# Editing an antibody Fv against Bacillus subtilis YlxR

The target, the uncharacterized protein YlxR: MNKHKKIPLRKCVVTGEMKPKKELIRVVRSKEGEISVDPTGKKNGRGAYLTLDKECILAAKKKNTLQNQFQSQIDDQIFDELLELAEKVKK

The starting Fv (chains H: and L:, each numbered sequentially; target residues take no prefix): VH: EVQLVQSGAEVKKPGASVKVSCKASGYTFTKFFMHWVRQAPGQGLEWIGGINPYNGNAIYRRKFQGRVTMTADTSTSTVYMELSSLRSEDTAVYYCARTDLDYFDYWGQGTLVTVSS VL: DVQVTQSPSSLSASVGDRVTITCRSSQSALGLEGVYTLSWYLHKPGKAPQLLIYEASTRASGVPDRFSGSGSGTDFTLTISSLQPEDFATYYCMQGSPGSFTFGQGTKVEIK

Modelled complex:
């Protein structure tokens, strides 16, 4: 099996770097304006990707990166969920 | 029903400041950013900046950096824009506009600010 | 800095005419997940601007189907298939991005 086919890349909204989708986590804004973390990438809505590591997530929170991307409030629970996911990946 | 209601017309002298208000109703005030856009006589629409009413963080167009301040009062669901060191070129109708992602879906009625000696 | 240019700056037309307005951005309007962040507004003197089209081609609620948007990359078009008396106005495109919103200079559509 040739595994050199193109791997989907997405831009990390925090760093601006293009990364394989598997290194990123999607946060989605639904048509109804609800913000949620989307680990499977299958939720409907407008998504933004960020690197799934603690430093990137904390930088996004401090710099309002996701808030500015969505022009919307981002509840602290979203960042808490992202941080929990980043800890799980470390294991 | 989403409504954005702005304060009334203002007449100012050069060098003064003006503070325009925009009261929001019909939606959860803190969930959407509020922006300000102006139109000077004979000119097009010009984006000034926007504010996150949940945390007060504001982003201003570079041209206005240092002269504009945007604030939000969640207890009254009101956004304010203050423009200082006014010049005649600042004569314009000022609009507040709500953002849905990357477009402005609801607009206030406009506030005429006239700067004249 | 994003620069957005509309063409033409003005035009004269009659009721029933097909009107086409173009919008060109100095940078791609491609946003998150391939969605174009280009929108169109109608503006009449003494009234607030009104959203017509968002995401390049999606009509806002209550906007008649004679208004359509198309395009990709840096080049976008607003089409009014059959101009009505209430459509004489100035039209603006706008490119949105995080922390930056840029309007075109406007296209005035006047009665012939």
């Amino acid at each position: 099996m040739n595994k050199h086919k193109k791997i989907p890349l997405r831009k990390c909204v925090v760093t601006g770097e293009m990364k394989p989708k598997k290194e990123l986590i999607r946060v989605v804004r639904s048509k109804e304006g609800e913000i949620s973390v989307d680990p499977t990438g299958k939720k409907n809505g407008r998504g933004a990707y960020l690197t799934l590591d603690k430093e990137c997530i904390l930088a996004a929170k401090k710099k309002n990166t996701l808030q500015n991307q969505f022009q919307s409030q981002i509840d602290d629970q979203i960042f808490d969920e992202l941080l929990e996911l980043a800890e799980k990946v470390k294991k | 029903e989403v409504q954005l209601v702005q304060s009334g017309a203002e007449v100012k002298k050069p060098g003064a400041s003006v503070k325009v208000s925009c009261k929001a109703s019909g939606y959860t005030f803190t969930k959407f950013f509020m922006h300000w856009v102006r139109q000077a006589p004979g000119q097009g629409l010009e984006w000034i900046g926007g504010i996150n009413p949940y945390n007060g963080n504001a982003i201003y167009r570079r041209k206005f950096q240092g002269r504009v301040t945007m604030t939000a009062d969640t207890s009254t669901s009101t956004v304010y824009m203050e423009l200082s060191s006014l010049r005649s070129e600042d004569t314009a109708v000022y609009y507040c506009a709500r953002t849905d992602l990357d477009y402005f879906d609801y607009w206030g009625q406009g506030t005429l600010v006239t700067v004249s000696s | 800095d994003v620069q957005v240019t509309q063409s033409p700056s003005s035009l004269s037309a009659s009721v029933g005419d097909r009107v086409t307005i173009t919008c060109r951005s100095s940078q791609s309007a491609l946003g998150l997940e391939g969605v174009y962040t280009l929108s169109w507004y109608l503006h009449k003197p003494g009234k607030a601007p009104q959203l017509l089209i968002y995401e390049a081609s999606t009509r806002a609620s209550g906007v008649p189907d004679r208004f359509s948007g198309s395009g990709s990359g840096t080049d976008f078009t607003l089409t009014i298939s059959s101009l009505q008396p209430e459509d004489f106005a100035t039209y603006y495109c706008m490119q949105g991005s995080p922390g930056s919103f840029t309007f075109g200079q406007g296209t005035k559509v006047e009665i012939k």

Every structure and binding outcome here is a prediction from a computed model of the interface, not a measurement.

## Step 1: H:Lys31→Gly

Is H:Lys31→Gly positive, negative or null for affinity?

Prediction: Negative, most likely. This CDR-H1 position keeps its backbone hydrogen bond to Ser72, but H:Thr30 loses its bond to Gln73 and H:Asn55 its bond to Asn64. New contacts, including a bond from H:Asn52 to Gln73, apparently do not compensate. Glycine may loosen the loop, or the positive charge may matter. The starting Fv remains the parent sequence.

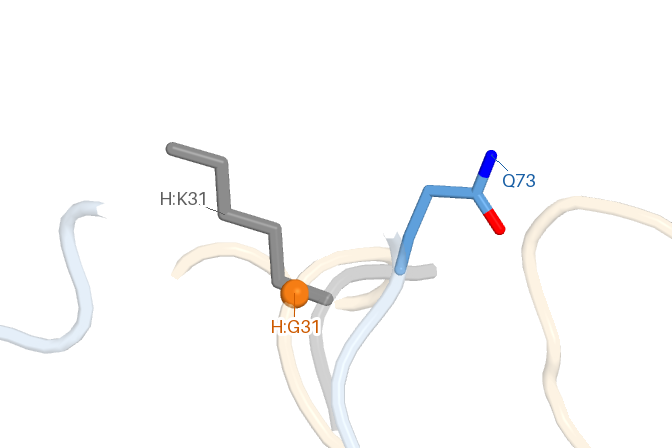
H:Lys31→Gly near Gln73, with the old side chain in gray, the new residue in orange and the target in blue. Throughout, dashed lines are the polar contacts of just the one model drawn; the text goes by what most predictions agree on, which may be fewer bonds.

## Step 2: H:Lys31→Arg/L:Ala29→Val

Suppose H:Lys31→Arg/L:Ala29→Val is introduced. What happens to binding?

Prediction: Probably little change at all. Arginine preserves both the positive charge and the backbone bond to Ser72. In CDR-L1, neither L:Ala29 nor its replacement has a lasting contact with the target. Neither edit is kept.

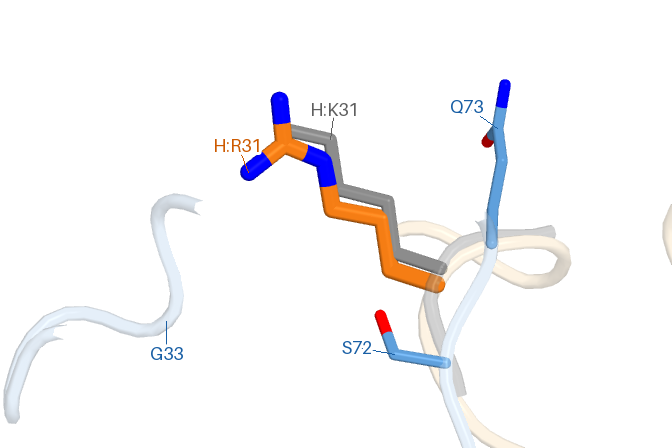
H:Lys31→Arg with target residues Gly33, Ser72 and Gln73.

## Step 3: H:Phe32→Tyr

Would H:Phe32→Tyr be preferred over the parent sequence for engaging YlxR?

Prediction: No; the two are expected to bind about equally. Either ring at this CDR-H1 position only grazes Arg29 and Gln71, so the added hydroxyl seems to have little to do. H:Lys31 reaches Gly33 and L:Leu32 trades Arg46 for Val13, with no net benefit. Phenylalanine stays.

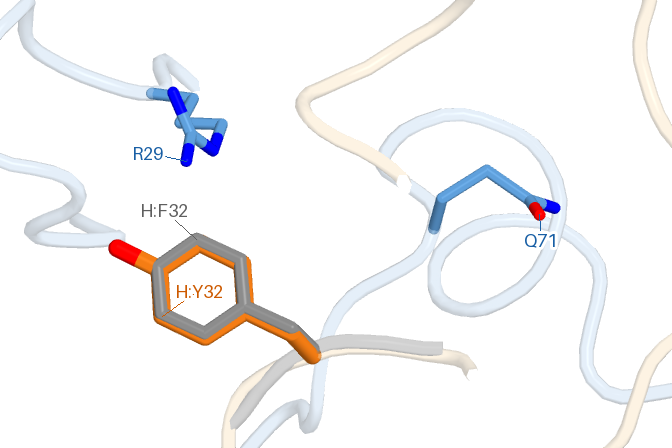
H:Phe32→Tyr beside Arg29 and Gln71.

## Step 4: H:Phe33→Ser/H:Leu101→Tyr

Is binding lower or higher after H:Phe33→Ser/H:Leu101→Tyr?

Prediction: Far lower, as modelled. In the parent sequence, H:Phe33 of CDR-H1 lies against Gln67, Gln71 and Ser72, while H:Leu101 of CDR-H3 nestles among Arg29, Arg46 and Phe70. The variant cannot be placed reliably on the target, so its contacts are unknown. Removing one ring may leave a gap, and adding another may crowd the site, but the effects cannot be separated. Both edits are dropped.

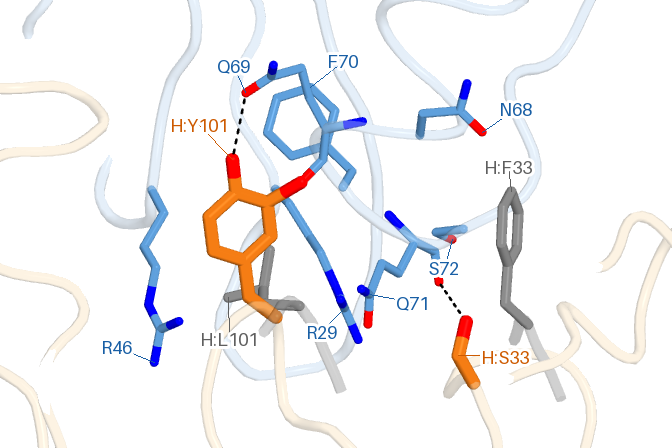
H:Phe33→Ser/H:Leu101→Tyr with Arg29, Arg46 and the stretch from Asn68 to Ser72.

## Step 5: H:Thr99→Val

Does H:Thr99→Val enhance binding?

Prediction: Yes, computed binding improves. Both residues rest against Gln71 from CDR-H3, but valine has a methyl where threonine has a hydroxyl. That plausibly preserves the fit while avoiding the cost of burying a polar group. H:Asn52 replaces H:Thr30 as the hydrogen-bond partner of Gln73, and bonds to Ser72 and Asn64 disappear. This variant becomes the parent sequence.

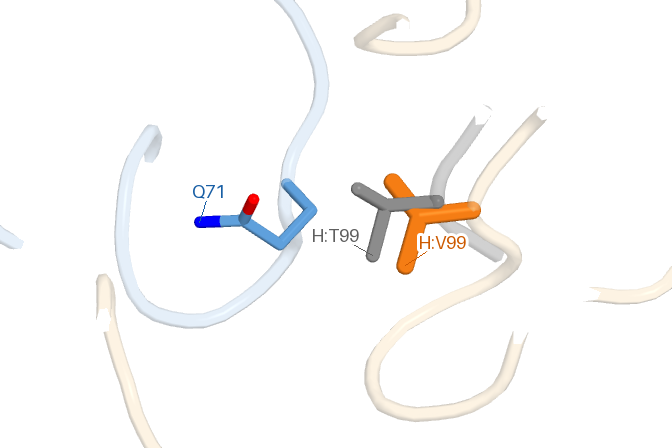
H:Thr99→Val next to Gln71.

## Step 6: L:Phe101→Ser

What is L:Phe101→Ser likely to do to binding?

Prediction: Likely nothing. The CDR-L3 ring leans on Gln71, a contact serine does not sustain, and two light-chain residues also let go of Gln69. Meanwhile H:Thr30 takes over from H:Asn52 and engages Gln73 closely, which may offset the losses. The edit is not carried forward.

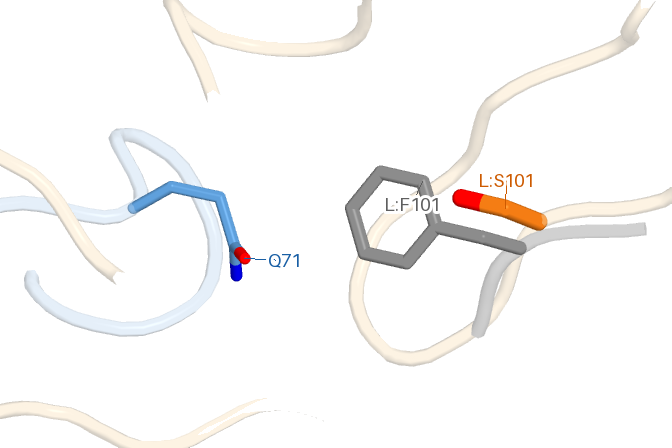
L:Phe101→Ser next to Gln71.

## Step 7: H:Lys31→Asp/L:Leu32→Ala

Does H:Lys31→Asp/L:Leu32→Ala rate as positive, negative or null for affinity?

Prediction: Strongly negative, most likely. In the current parent sequence, H:Lys31 forms a salt bridge with Glu34, which a negatively charged aspartate cannot make. In CDR-L1, L:Leu32 covers Arg46, Ala48 and Gln69, whereas alanine merely brushes Gly47 and Gln69. Lost charge pairing, lost nonpolar surface or both could be responsible. Neither edit is kept.

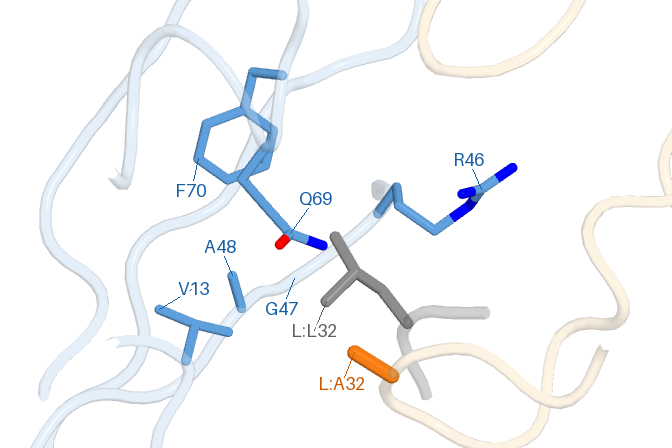
L:Leu32→Ala among Val13, Arg46, Gly47, Ala48, Gln69 and Phe70.

## Step 8: H:Asn52→Tyr/H:Ile59→Leu

Suppose CDR-H2 receives H:Asn52→Tyr/H:Ile59→Leu. How does binding respond?

Prediction: It probably weakens a great deal. Asparagine hydrogen-bonds to Gln73; tyrosine lies against that residue and bonds to its backbone. H:Leu59, like the isoleucine before it, hardly meets the target. Although CDR-H2 gains other hydrogen bonds, H:Phe33 loses its backbone pairing with Gln71 and H:Asp102 its salt bridge with Arg46. The edits may together shift how the heavy chain sits, and both are discarded.

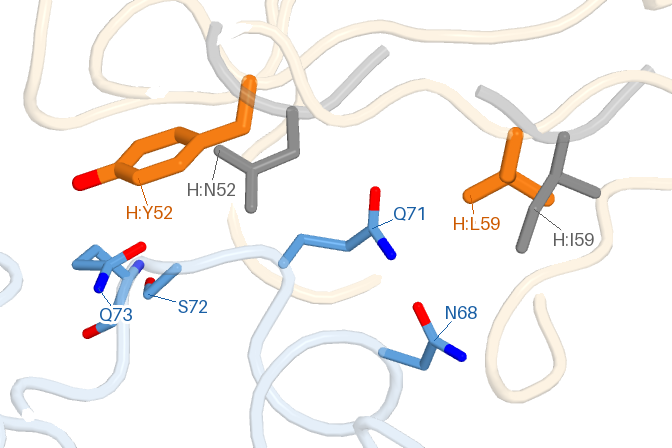
H:Asn52→Tyr/H:Ile59→Leu with Asn68, Gln71, Ser72 and Gln73.

## Step 9: H:Asp100→Gln/L:Gly96→Ala

Would H:Asp100→Gln/L:Gly96→Ala be preferred over the parent sequence?

Prediction: Yes, it is expected to bind better. In CDR-H3, the salt bridge to Arg29 becomes a hydrogen bond, and the longer glutamine also reaches the target's Lys31, touching it and bonding to its backbone. H:Phe32 gains contact with Glu32, while H:Leu101 leaves Arg29. L:Ala96 in CDR-L3 makes no persistent target contact, just like glycine, though it might stiffen its loop. Either edit could supply the gain, and both enter the parent sequence.

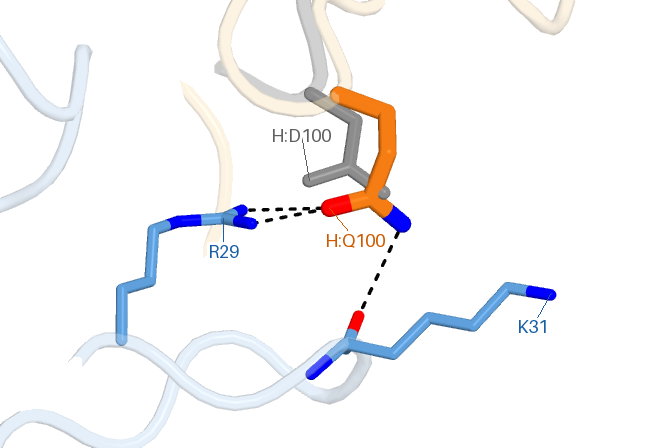
H:Asp100→Gln with the target's Arg29 and Lys31.

## Step 10: H:Asp102→Ser

Is binding lower or higher after H:Asp102→Ser?

Prediction: Slightly higher in the model. This CDR-H3 position gives up its salt bridge with Arg46, and serine finds no stable partner. H:Leu101 regains Arg29, while L:Glu33 slips off Tyr49. Because L:Glu55 also pairs with Arg46, a second acid may not repay the cost of shedding its water. Serine is carried forward.

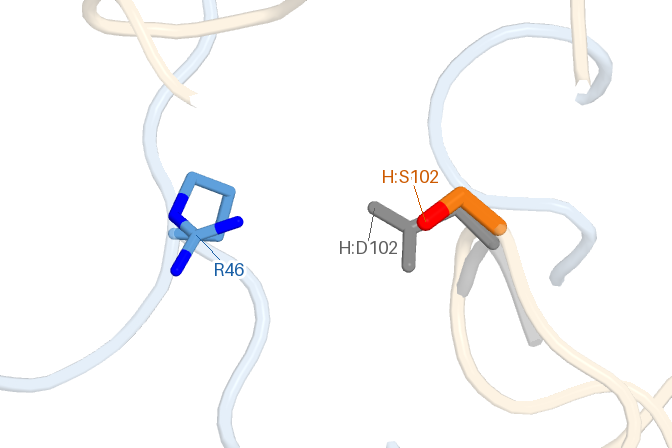
H:Asp102→Ser near Arg46.

## Step 11: L:Glu33→Asp

Does L:Glu33→Asp enhance binding?

Prediction: No, it is predicted to reduce binding. Both acids at this CDR-L1 position pair with Arg26, sit against Arg46 and Gly47, and bond to the Gly47 backbone, so their own contacts do not explain the result. The shorter side chain may tug on the loop, as neighboring L:Leu32 shifts from Gln69 to Gly47. Glutamate stays.

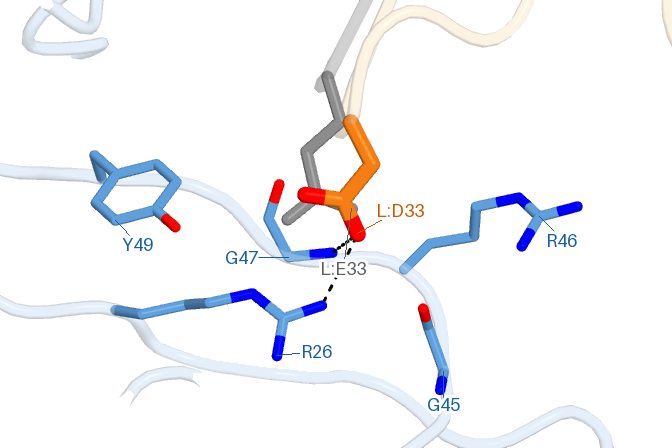
L:Glu33→Asp with Arg26, Gly45, Arg46, Gly47 and Tyr49.

## Step 12: L:Leu32→Ile

What is L:Leu32→Ile likely to do to binding?

Prediction: Likely diminish it slightly. Leucine spans Arg46, Ala48, Gln69 and Phe70, while isoleucine holds only Gln69 and Phe70. Branching closer to the backbone seems to fit this patch less well. The salt bridge from H:Lys31 to Glu34 also disappears. The parent sequence keeps leucine.

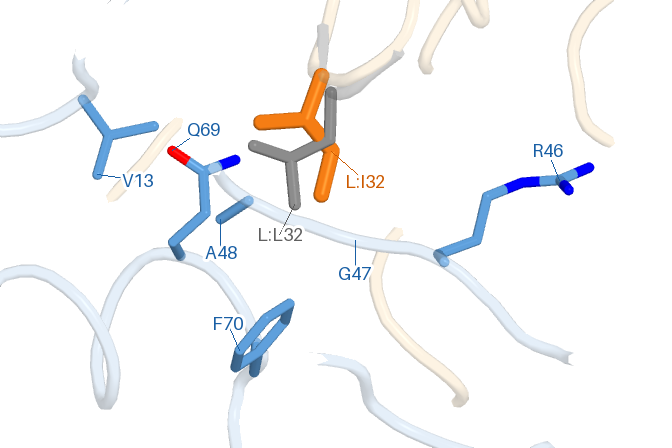
L:Leu32→Ile among Val13, Arg46, Gly47, Ala48, Gln69 and Phe70.

## Step 13: H:Val99→Gly

Is H:Val99→Gly positive, negative or null for affinity?

Prediction: Very negative, most likely. Valine presses against Gln71, whereas glycine only skims it and Arg29. Removing the side chain probably leaves a cavity and makes CDR-H3 more flexible. The changes extend to CDR-L1, where L:Leu32 and L:Glu33 both lose Arg46. Valine is retained.

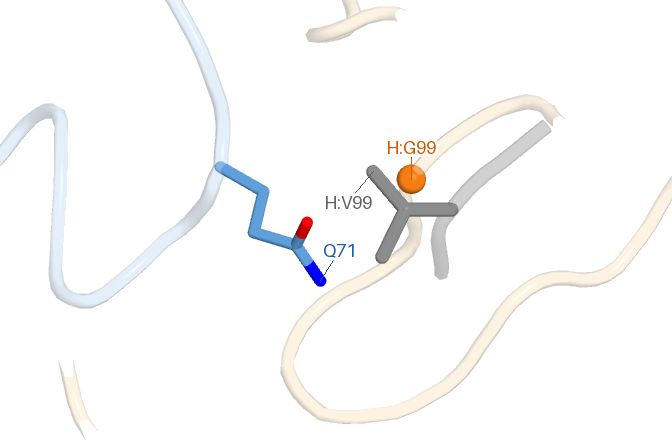
H:Val99→Gly next to Gln71.

## Step 14: H:Gln100→Asp

Suppose H:Gln100→Asp restores the original residue. What happens to binding?

Prediction: Probably very little. The salt bridge with Arg29 returns in place of hydrogen bonds to Arg29 and the backbone of the target's Lys31, apparently an even trade. This hints that L:Ala96 contributed in step 9, although H:Ser102 has since changed the surroundings. Glutamine stays.

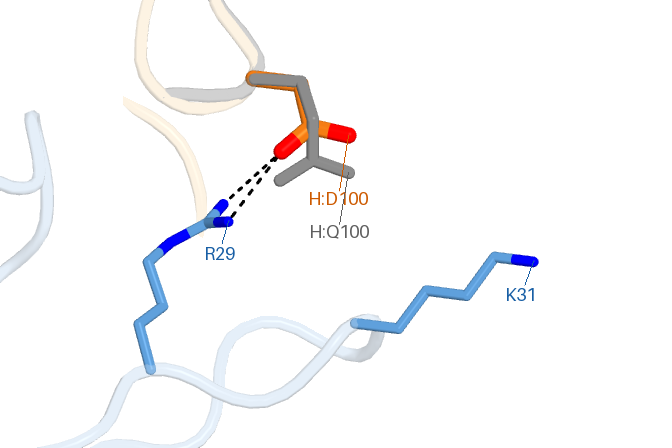
H:Gln100→Asp with the target's Arg29 and Lys31.

## Step 15: H:Phe33→Gln

Would H:Phe33→Gln be preferred over the parent sequence for engaging YlxR?

Prediction: No, the parent sequence is expected to bind far better. Glutamine still touches Gln71 and Ser72, but the backbone-to-backbone bond with Gln71 is gone, as are the bonds from H:His35 to Gln71 and H:Asn52 to Gln73. The rigid ring may hold this network in register, a reading consistent with step 4. The edit is dropped.

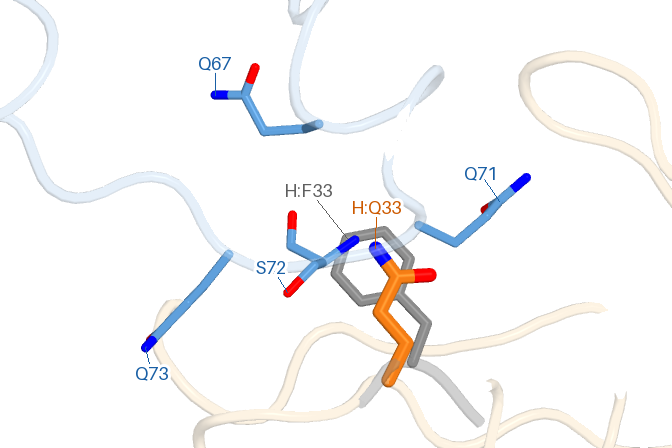
H:Phe33→Gln with Gln67, Gln71, Ser72 and Gln73.

## What YlxR wants from a binder

The best design carries H:Thr99→Val/H:Asp100→Gln/H:Asp102→Ser/L:Gly96→Ala. Its interface is confidently modelled, and it is predicted to bind far better than the starting Fv.

Final sequence: VH: EVQLVQSGAEVKKPGASVKVSCKASGYTFTKFFMHWVRQAPGQGLEWIGGINPYNGNAIYRRKFQGRVTMTADTSTSTVYMELSSLRSEDTAVYYCARVQLSYFDYWGQGTLVTVSS VL: DVQVTQSPSSLSASVGDRVTITCRSSQSALGLEGVYTLSWYLHKPGKAPQLLIYEASTRASGVPDRFSGSGSGTDFTLTISSLQPEDFATYYCMQASPGSFTFGQGTKVEIK

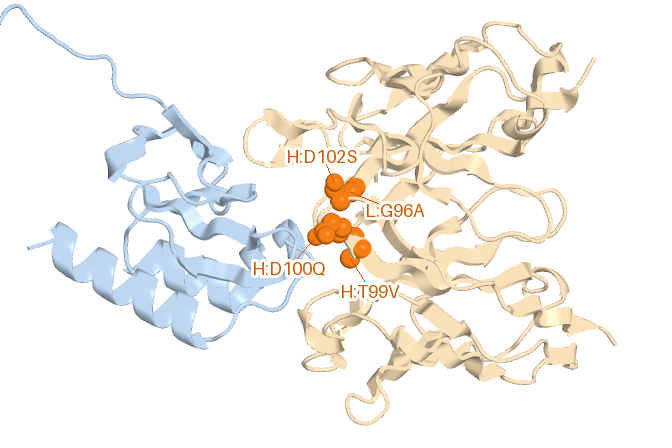
The final complex, with YlxR in pale blue, the Fv in pale orange and the side chains changed from the start as orange spheres.

The predictions favor a close grip on Gln71 through Gln73: an aromatic ring at H:Phe33, a small branched nonpolar side chain at H:Val99, and hydrogen bonds from H:His35 and H:Asn52. Around Arg46 and Phe70, the favored design places two leucines, L:Leu32 and H:Leu101.

Charge appears useful at particular sites. The models favor a long acid at L:Glu33 facing Arg26 and a basic residue at H:Lys31 near Glu34. Arg29 accepts either glutamine or aspartate opposite it, and with L:Glu55 paired to Arg46, neutral H:Ser102 does slightly better than another acid.

The predictions disfavor glycine in place of H:Lys31 or H:Val99, loss of the H:Phe33 ring, shortening L:Glu33 and reshaping L:Leu32. Bulk at H:Asn52 or H:Leu101 is also suspect, though each appears only alongside another edit.